User: The target is a type II toxin-antitoxin system VapC family toxin from Gaiella sp.

Target sequence: MIVVDTHAFLWWRDENRRLSRRAARAIETAGRVVLPTVCCYELATLERRRRIRLDRGVNAWIRAALAVQGVEPYPLTTEIAIEAGRIPDSFPGDPVDRIVYATAAVLRSKLVTCDQRITDHDPGRVIW

Starting antibody Fv, numbered sequentially along each chain: VH: DVQLQESGPSLVKPSQTLSLTCSVTGDSIFLYAWSWIRKFPGNRLEYMGYVIRGGYTYYNPSLKSRISITRDTSKNQYYLDLNSVTTEDTATYYCANYFRTYWGQGTLVTVSA VL: DIVLTQSPATLSVTPGNSVSLSCRASQSVDKYLHWYQQKSHESPRLLIKYTDELASGIPSRFRGRGRGTRFRLSINSVETEDFGMYFCQQTNNEPRTFGGGTKLEIK

Predicted structure:
Amino acid sequence: MIVVDTHAFLWWRDENRRLSRRAARAIETAGRVVLPTVCCYELATLERRRRIRLDRGVNAWIRAALAVQGVEPYPLTTEIAIEAGRIPDSFPGDPVDRIVYATAAVLRSKLVTCDQRITDHDPGRVIW
Amino acid sequence: DVQLQESGPSLVKPSQTLSLTCSVTGDSIFLYAWSWIRKFPGNRLEYMGYVIRGGYTYYNPSLKSRISITRDTSKNQYYLDLNSVTTEDTATYYCANYFRTYWGQGTLVTVSA
Amino acid sequence: DIVLTQSPATLSVTPGNSVSLSCRASQSVDKYLHWYQQKSHESPRLLIKYTDELASGIPSRFRGRGRGTRFRLSINSVETEDFGMYFCQQTNNEPRTFGGGTKLEIK
């Protein structure tokens, strides 16, 4: 299985060439794609602020994306919330980035992200 | 100039698996989502499902236990398998991209003893 | 599943006249409704996307309007090449569904 951040998920679903070949290959071989549910909050925020364009409303788009076999949402559990809060202040990400990273860490999974700051924090976990 | 072409048998017996190939030219299937749609006698259209990059699939729940959509990027082809067919599966089968801007010509498949 | 009901089932028109085709959804599909043309022995062709956006290469005599549950496709000054079947499709809900079609034929 593999955990994806918001933009990796969007670019994967939206046929966007910004998704690297390594990221695409990692998703292809994982058999199971995990989307932290906090990424749904981020998608809705990006659409409301007109930072992204979707082929339908964000609710309908997320429902369709999660209807794909092997694509699963993963909730913000108590354990993940605690782990996200324990990440040192040296971590450059915002609360969403912390939760996404903590989800991958708790699940002992690789994380697909192009964020160099997350890569610099934990290069062994990141695929891009 | 993307082109899609369906190929496969025109006659399938009940209880068998209907297997079709869509050959795509003019672009690579690697990055894109590709779908199957069928048209029954009487002009009723049904969206069957799609495959996206990475080989992940969506299937219409009405077909979920019987349908499989796969791809082979090295051949630039994707495939439909429909198991346990009945005469009610007689239809013209189309391949199309996810956004339905490109369609194949369609292939009539008759399910008959 | 969202049911799309198209009316009329058949519409006869003399070339040069204008027509309007109806599509009604069983529940709201917002603006995520599309129109296709299918001529005899051809595959479907996308005409209108997202209620009112012309697809690439489609003549401006085609227009779409509507929202929610009620949609129309208009053809101003019908040409002989316009005769055939017209289908609406919604993409708001999975599974995506099509209407039963309207046949546009010469009067």
């Amino acid at each position: 299985m593999i955990v994806v951040d918001t933009h990796a998920f969007l670019w994967w679903r939206d046929e966007n060439r910004r998704l690297s070949r390594r990221a695409a290959r990692a998703i292809e071989t994982a058999g199971r794609v995990v989307l932290p549910t906090v990424c749904c909050y981020e998608l809705a925020t990006l659409e409301r602020r007109r930072r992204i364009r979707l082929d339908r409303g964000v609710n309908a788009w997320i429902r369709a994306a999660l209807a794909v076999q092997g694509v699963e949402p993963y909730p913000l559990t108590t354990e993940i919330a605690i782990e996200a809060g324990r990440i040192p202040d040296s971590f450059p990400g915002d609360p969403v980035d912390r939760i996404v990273y903590a989800t991958a860490a708790v699940l002992r999974s690789k994380l697909v992200t192009c964020d160099q700051r997350i890569t610099d924090h934990d290069p062994g976990r990141v695929i891009w | 100039d993307v082109q899609l072409q369906e190929s496969g048998p025109s006659l399938v017996k009940p209880s068998q698996t209907l297997s079709l190939t869509c050959s795509v030219t003019g672009d690579s299937i690697f990055l894109y989502a590709w779908s199957w749609i069928r048209k029954f006698p009487g002009n009723r259209l049904e969206y069957m499902g799609y495959v996206i990059r990475g080989g992940y699939t969506y299937y219409n729940p009405s077909l979920k236990s019987r349908i499989s959509i796969t791809r082979d990027t090295s051949k630039n082809q994707y495939y439909l398998d429909l198991n346990s067919v009945t005469t009610e599966d007689t239809a013209t089968y189309y391949c199309a991209n996810y956004f339905r801007t490109y369609w194949g010509q369609g292939t009539l498949v008759t399910v008959s003893a | 599943d969202i049911v799309l009901t198209q009316s009329p089932a058949t519409l006869s028109v003399t070339p040069g006249n204008s027509v309007s085709l109806s599509c009604r959804a069983s529940q709201s599909v917002d603006k995520y409704l599309h129109w296709y043309q299918q001529k005899s022995h051809e595959s479907p062709r996308l005409l209108i996307k997202y209620t009112d956006e012309l697809a690439s290469g489609i003549p401006s005599r085609f227009r779409g309007r509507g929202r929610g549950t009620r949609f129309r496709l208009s053809i101003n000054s019908v040409e002989t090449e316009d005769f055939g079947m017209y289908f609406c499709q919604q993409t708001n809900n999975e599974p995506r569904t099509f209407g039963g079609g309207t046949k546009l034929e010469i009067k």

Advisor: All structures and binding effects here are predictions from computer-built interfaces, not measurements.

User: What does Y to D at position 50 of VL do?

Advisor: It is predicted to boost binding and is carried forward. The tyrosine lies against target D55, whereas the aspartate only grazes it. Losing packing and placing one acid near another does not explain the gain.

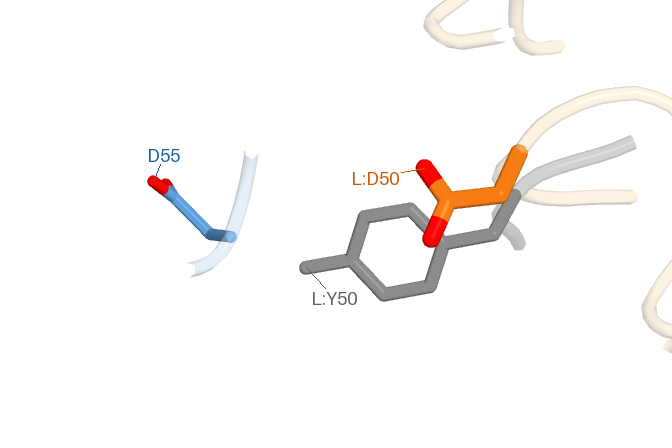
VL Y50D beside target D55, with the old side chain gray, the new one orange and target residues blue. The close-ups each come from a single predicted structure, whose polar contacts are dashed; the discussion ignores those that don't recur across predictions.

User: What about F to R at position 30 and Y to W at position 59, both in VH?

Advisor: The modelled interface improves, and both are kept. In CDR-H1, F30 brushes target E28, while R30 finds no stable partner in this model. In CDR-H2, W59 rests on target Q69 as the tyrosine does, perhaps with a broader surface. VH I52 gains packing on target V68, and VH Y50 loses its hydrogen bond to target R13. Neither substitution can be credited separately.

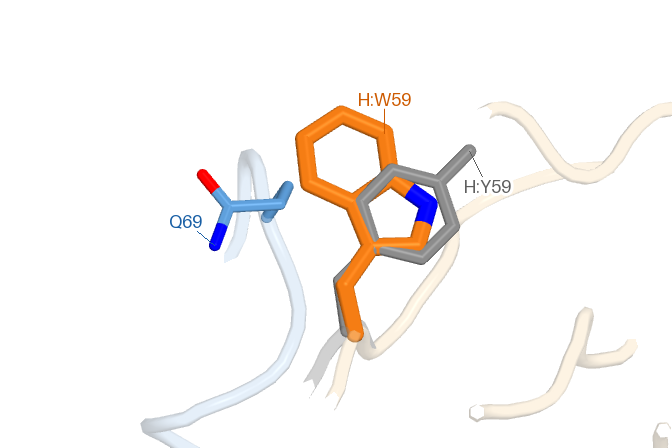
VH Y59W with target Q69.

User: And L to F at position 31 of VH?

Advisor: This is predicted to diminish binding and is dropped. The leucine packs against target R17, but the phenylalanine only skims target E15. VH R53 also loses its hold on target N16 and L19, suggesting that the ring unsettles its neighbors in this setting.

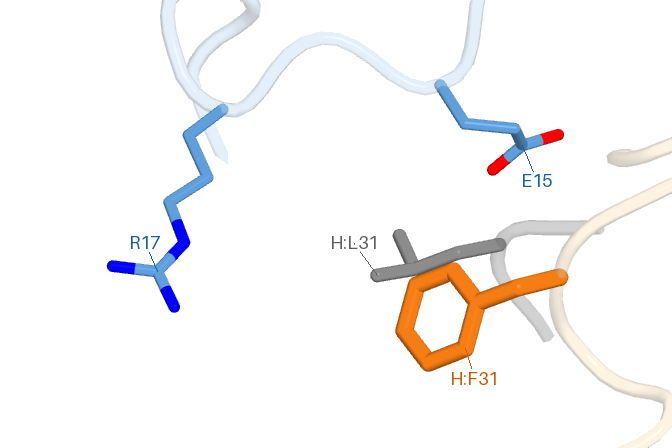
VH L31F with target E15 and R17.

User: How do I to F at position 52 of VH and Y to M at position 32 of VL fare?

Advisor: They score far below the best design so far, with no reliable binding arrangement predicted. VH I52 normally nestles against target W12, R13 and V68, where a ring may be too bulky. VL Y32 covers target D55 and R56 and hydrogen-bonds to the G57 backbone, a bond methionine is ill suited to make. Either change could be responsible.

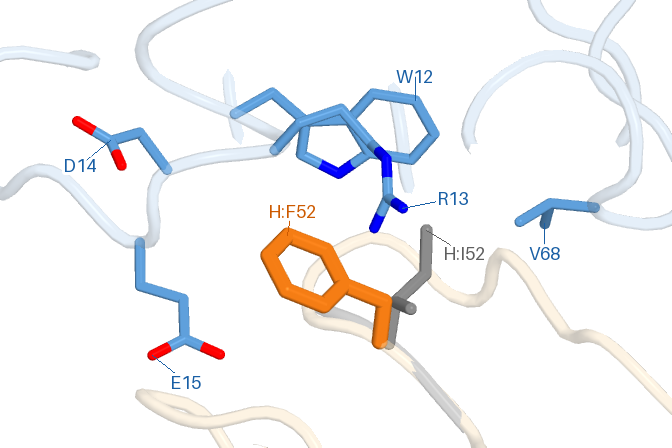
VH I52F overlaid on the earlier pose, with target W12, R13, D14, E15 and V68.

User: What follows from Y to N at position 50 and F to L at position 99 in VH?

Advisor: The modelled interface deteriorates sharply. The original rings pack on target V68 and D55, respectively, and neither smaller replacement holds a contact, perhaps for lack of reach. VH R53 also leaves target L19, and VL Y32 loses its bond to target G57.

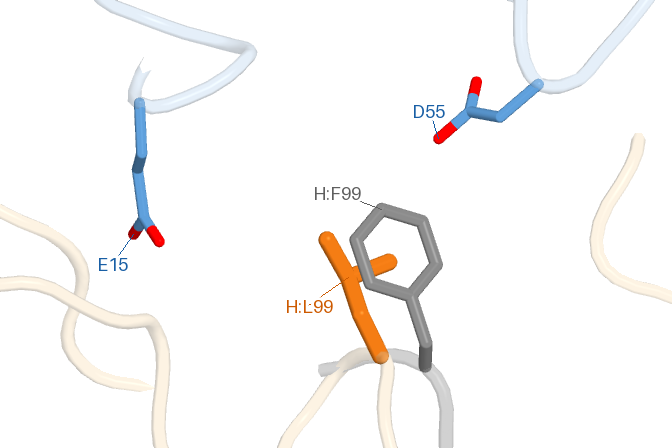
VH F99L with target E15 and D55.

User: What happens with R to Y at position 96 of VL?

Advisor: Binding is predicted to weaken greatly, and the complex cannot be modelled with confidence. This CDR-L3 arginine sits near target R56, so removing it might be expected to relieve repulsion. Its contacts do not explain the loss.

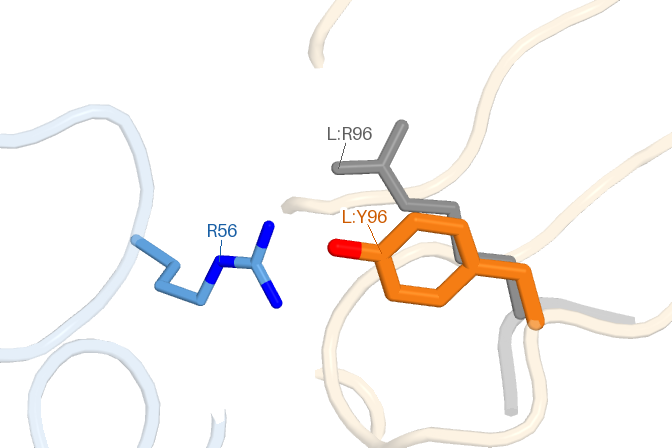
VL R96Y overlaid on the earlier pose, with target R56.

User: Suppose VH takes L to F at position 31 together with R to F at position 53?

Advisor: The pair is predicted to strengthen binding and joins the best design so far. F53 keeps the backbone hydrogen bond to target W12 and the packing on W12 and L19. It trades the arginine's hydrogen bond to target N16 for packing there and extends onto A24, I27 and E28. This largely nonpolar patch plausibly suits a ring better than a charge.

F31 lies against target N16 and R17, where leucine packs only on R17. VH D27 gains a salt bridge to R17, VH Y32 shifts from target E15 to N16 and R17, and VH A33 and I52 let go of target E15 and V68, respectively. Since F31 alone scores below the same parent, F53 appears to turn the result, by itself or by accommodating F31.

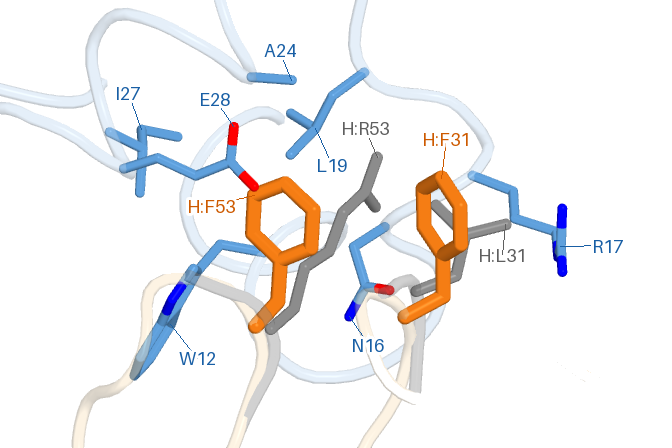
VH R53F and L31F with target W12, N16, R17, L19, A24, I27 and E28.

User: What about R to K at position 30 and G to D at position 54 in VH?

Advisor: These are predicted to diminish binding severely, leaving the antibody's placement uncertain. In the best design so far, R30 forms a salt bridge with target E28, and G54 lies at that residue's edge. Lysine keeps the charge, while aspartate could crowd the loop and repel E28, but their effects are not separated.

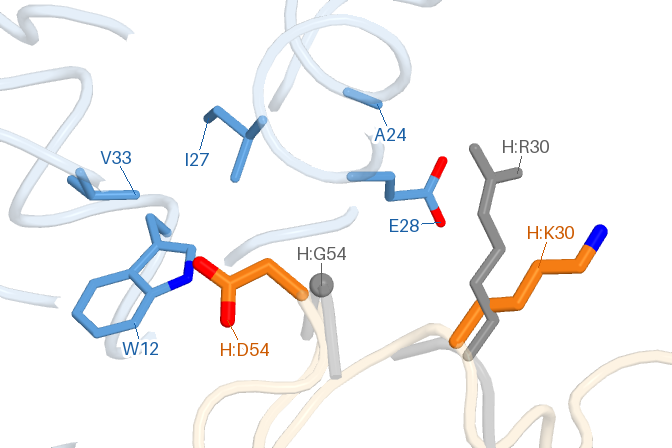
VH R30K and G54D overlaid on the earlier pose, with target W12, A24, I27, E28 and V33.

User: How does Y to Q at position 56 of VH fare?

Advisor: It scores far below the best design so far and yields no dependable model of the complex. This CDR-H2 tyrosine packs among target W12, I27, G31, V33 and G70 and hydrogen-bonds to the I27 and G31 backbone. Glutamine can form hydrogen bonds, but probably cannot replace the ring on this nonpolar surface.

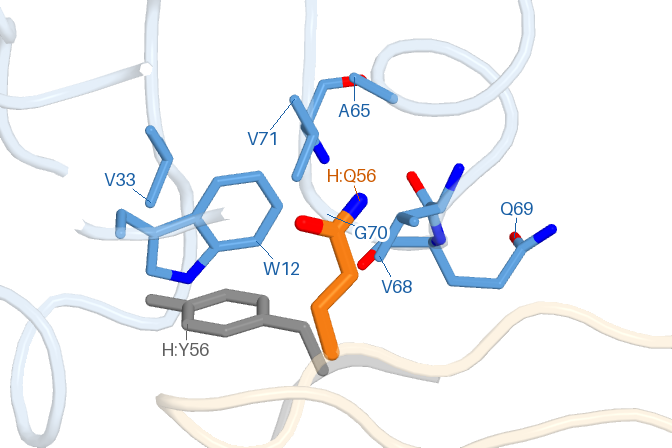
VH Y56Q overlaid on the earlier pose, with target W12, V33, A65 and V68 to V71.

User: And F to L at position 31 combined with Y to Q at position 56 in VH?

Advisor: The modelled interface deteriorates greatly, again without a trustworthy pose. Besides the tyrosine, this removes the ring lying on target N16 and R17. Q56 alone already causes a large drop, so the trial says little about leucine.

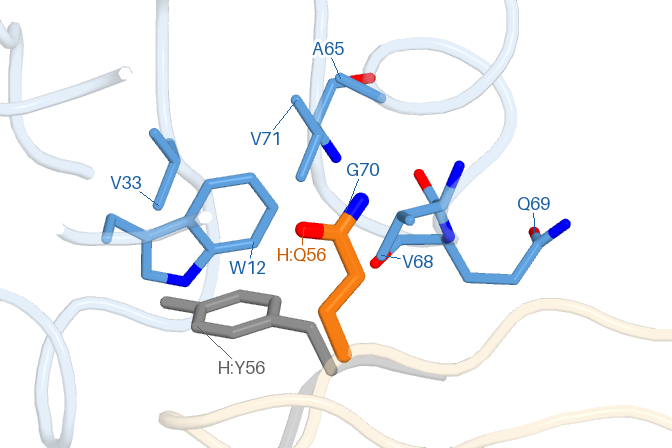
VH Y56Q overlaid on the earlier pose, near target W12, V33, A65 and V68 to V71.

User: What do F to I at position 31 and Y to F at position 32 do in VH?

Advisor: They are predicted to weaken binding substantially. Yet I31 still packs on target N16 and R17, and F32 retains the backbone bond to N16 and the packing on R17. VL Y32 even adds packing on target G57. The contacts leave this result unexplained.

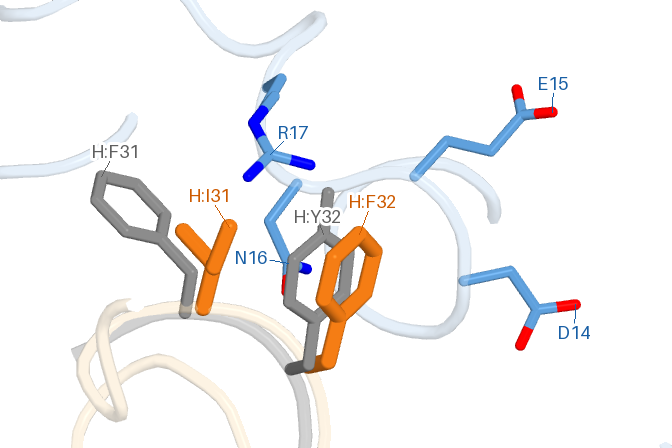
VH F31I and Y32F with target D14, E15, N16 and R17.

User: What about Y to Q at position 32 of VL?

Advisor: Predicted binding diminishes steeply. The tyrosine's packing on target D55 and R56 and its bond to G57 vanish, glutamine finds no lasting partner, and the antibody sits differently. The CDR-L1 ring appears to anchor this target loop.

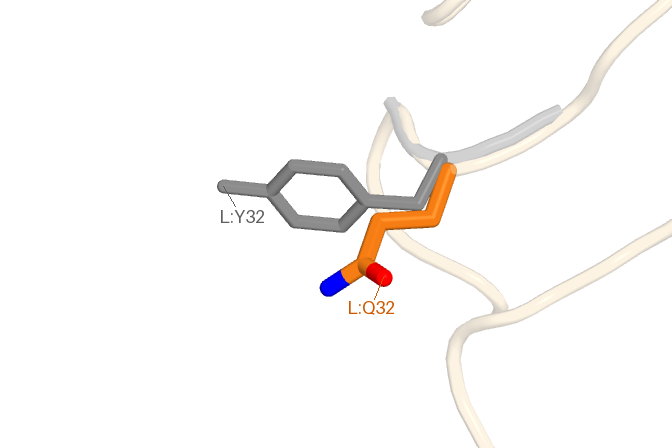
VL Y32Q, with the earlier binder overlaid on the new pose and no target residue close enough to draw.

User: And Y to G at position 50 of VH?

Advisor: The variant scores far below the best design so far, with no clear binding mode. Here the tyrosine hydrogen-bonds to target R13 and packs on V68. Glycine offers neither interaction and may also loosen CDR-H2.

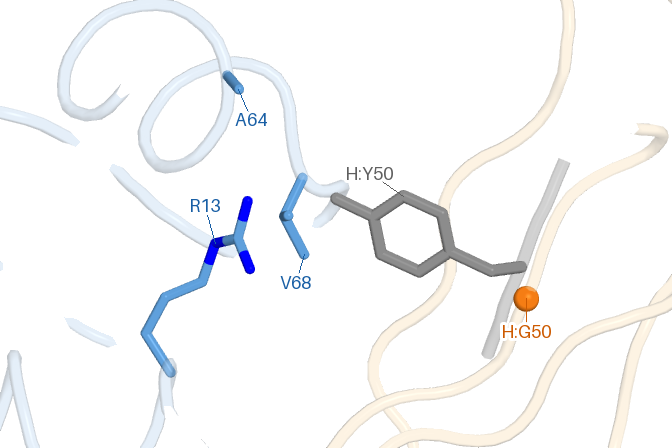
VH Y50G with target R13, A64 and V68.

User: What comes of D to F at position 27 and F to H at position 31 in VH?

Advisor: The modelled interface deteriorates markedly, and the pose changes. D27's salt bridge to target R17 and F31's packing on N16 and R17 are gone. Instead, F27 grazes target V68 and Q69, while H31 meets R13 and V68. Losing the grip around R17 may let the antibody shift.

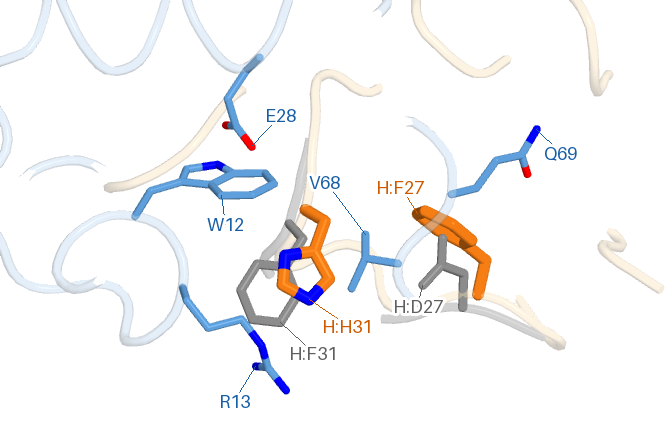
VH D27F and F31H, with the earlier binder overlaid on the new pose, near target W12, R13, E28, V68 and Q69.

User: How about R to F at position 30 and Y to F at position 56 in VH?

Advisor: Predicted binding is essentially unchanged, and the pair is not adopted. F30 gives up the salt bridge to target E28 and only brushes A24 and E28, while VH F53 loses packing on target I27 and E28. F56 keeps the tyrosine's packing without its hydrogen bonds. Set beside glutamine, this suggests the ring matters more than the hydroxyl, although the paired changes could offset each other.

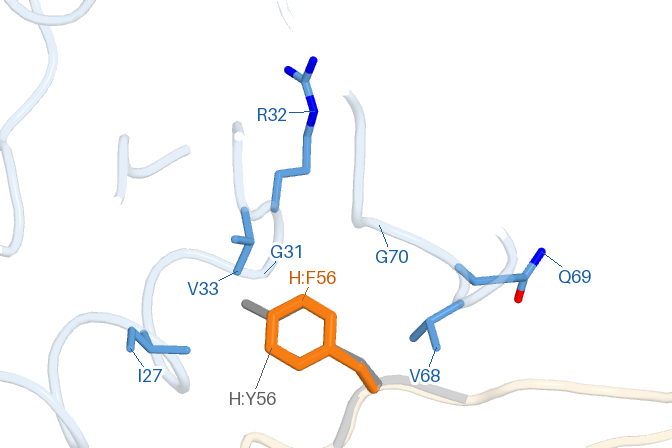
VH Y56F with target I27, G31, R32, V33, V68, Q69 and G70.

User: What about Y to H at position 50 and G to A at position 54 in VH?

Advisor: Together they are predicted to weaken binding greatly, and no convincing pose emerges. Histidine may be too short to span target R13 and V68, consistent with the other smaller residues tried there. Alanine may crowd the loop near target E28. Either could account for the drop.

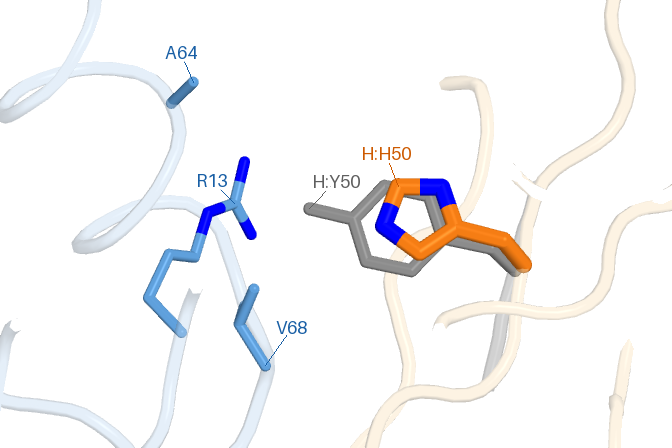
VH Y50H overlaid on the earlier pose, with target R13, A64 and V68.

User: And S to L at position 28 with F to I at position 99 in VH?

Advisor: This scores far below the best design so far. S28 and F99 only lightly touch target R17 and D55, respectively, and their replacements make no consistent contact. VH Y32 also loses target N16 and R17, and VH F53 loses I27, so the damage may be indirect, through loop shape.

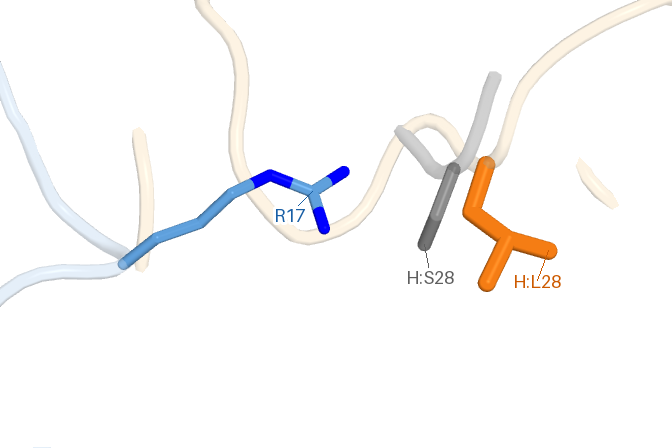
VH S28L with target R17.

User: Which design comes out best, and what does this target want?

Advisor: The design from trial 7 scores far above the start. It carries Y to D at position 50 of VL and, in VH, F to R at position 30, L to F at position 31, R to F at position 53 and Y to W at position 59.

Final sequences: VH: DVQLQESGPSLVKPSQTLSLTCSVTGDSIRFYAWSWIRKFPGNRLEYMGYVIFGGYTYWNPSLKSRISITRDTSKNQYYLDLNSVTTEDTATYYCANYFRTYWGQGTLVTVSA VL: DIVLTQSPATLSVTPGNSVSLSCRASQSVDKYLHWYQQKSHESPRLLIKDTDELASGIPSRFRGRGRGTRFRLSINSVETEDFGMYFCQQTNNEPRTFGGGTKLEIK

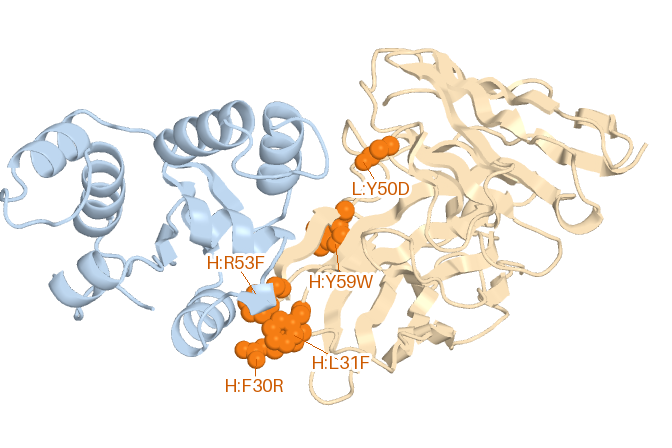
The final complex, with the target pale blue, the binder pale orange and side chains that differ from the start as orange spheres.

The predictions favor aromatic rings at VH 53 and 56 over the nonpolar surface around target W12 and I27, with VH I52 alongside and VH Y50 bridging target R13 and V68. Around target N16 and R17, they favor VH D27, Y32 and F31, the last only in company with F53. On the target's D55 to G57 loop, they favor VL Y32, with VL E94 and T91 and VH Y98 engaging R56. VH R30 and R71 complement target E28, though the R30 salt bridge appears dispensable.

They argue against shrinking VH Y50, putting glutamine at VH 56 or VL 32, and swapping VL R96 for tyrosine. With less certainty, since these changes come only in pairs, they also favor retaining VH G54 and F99.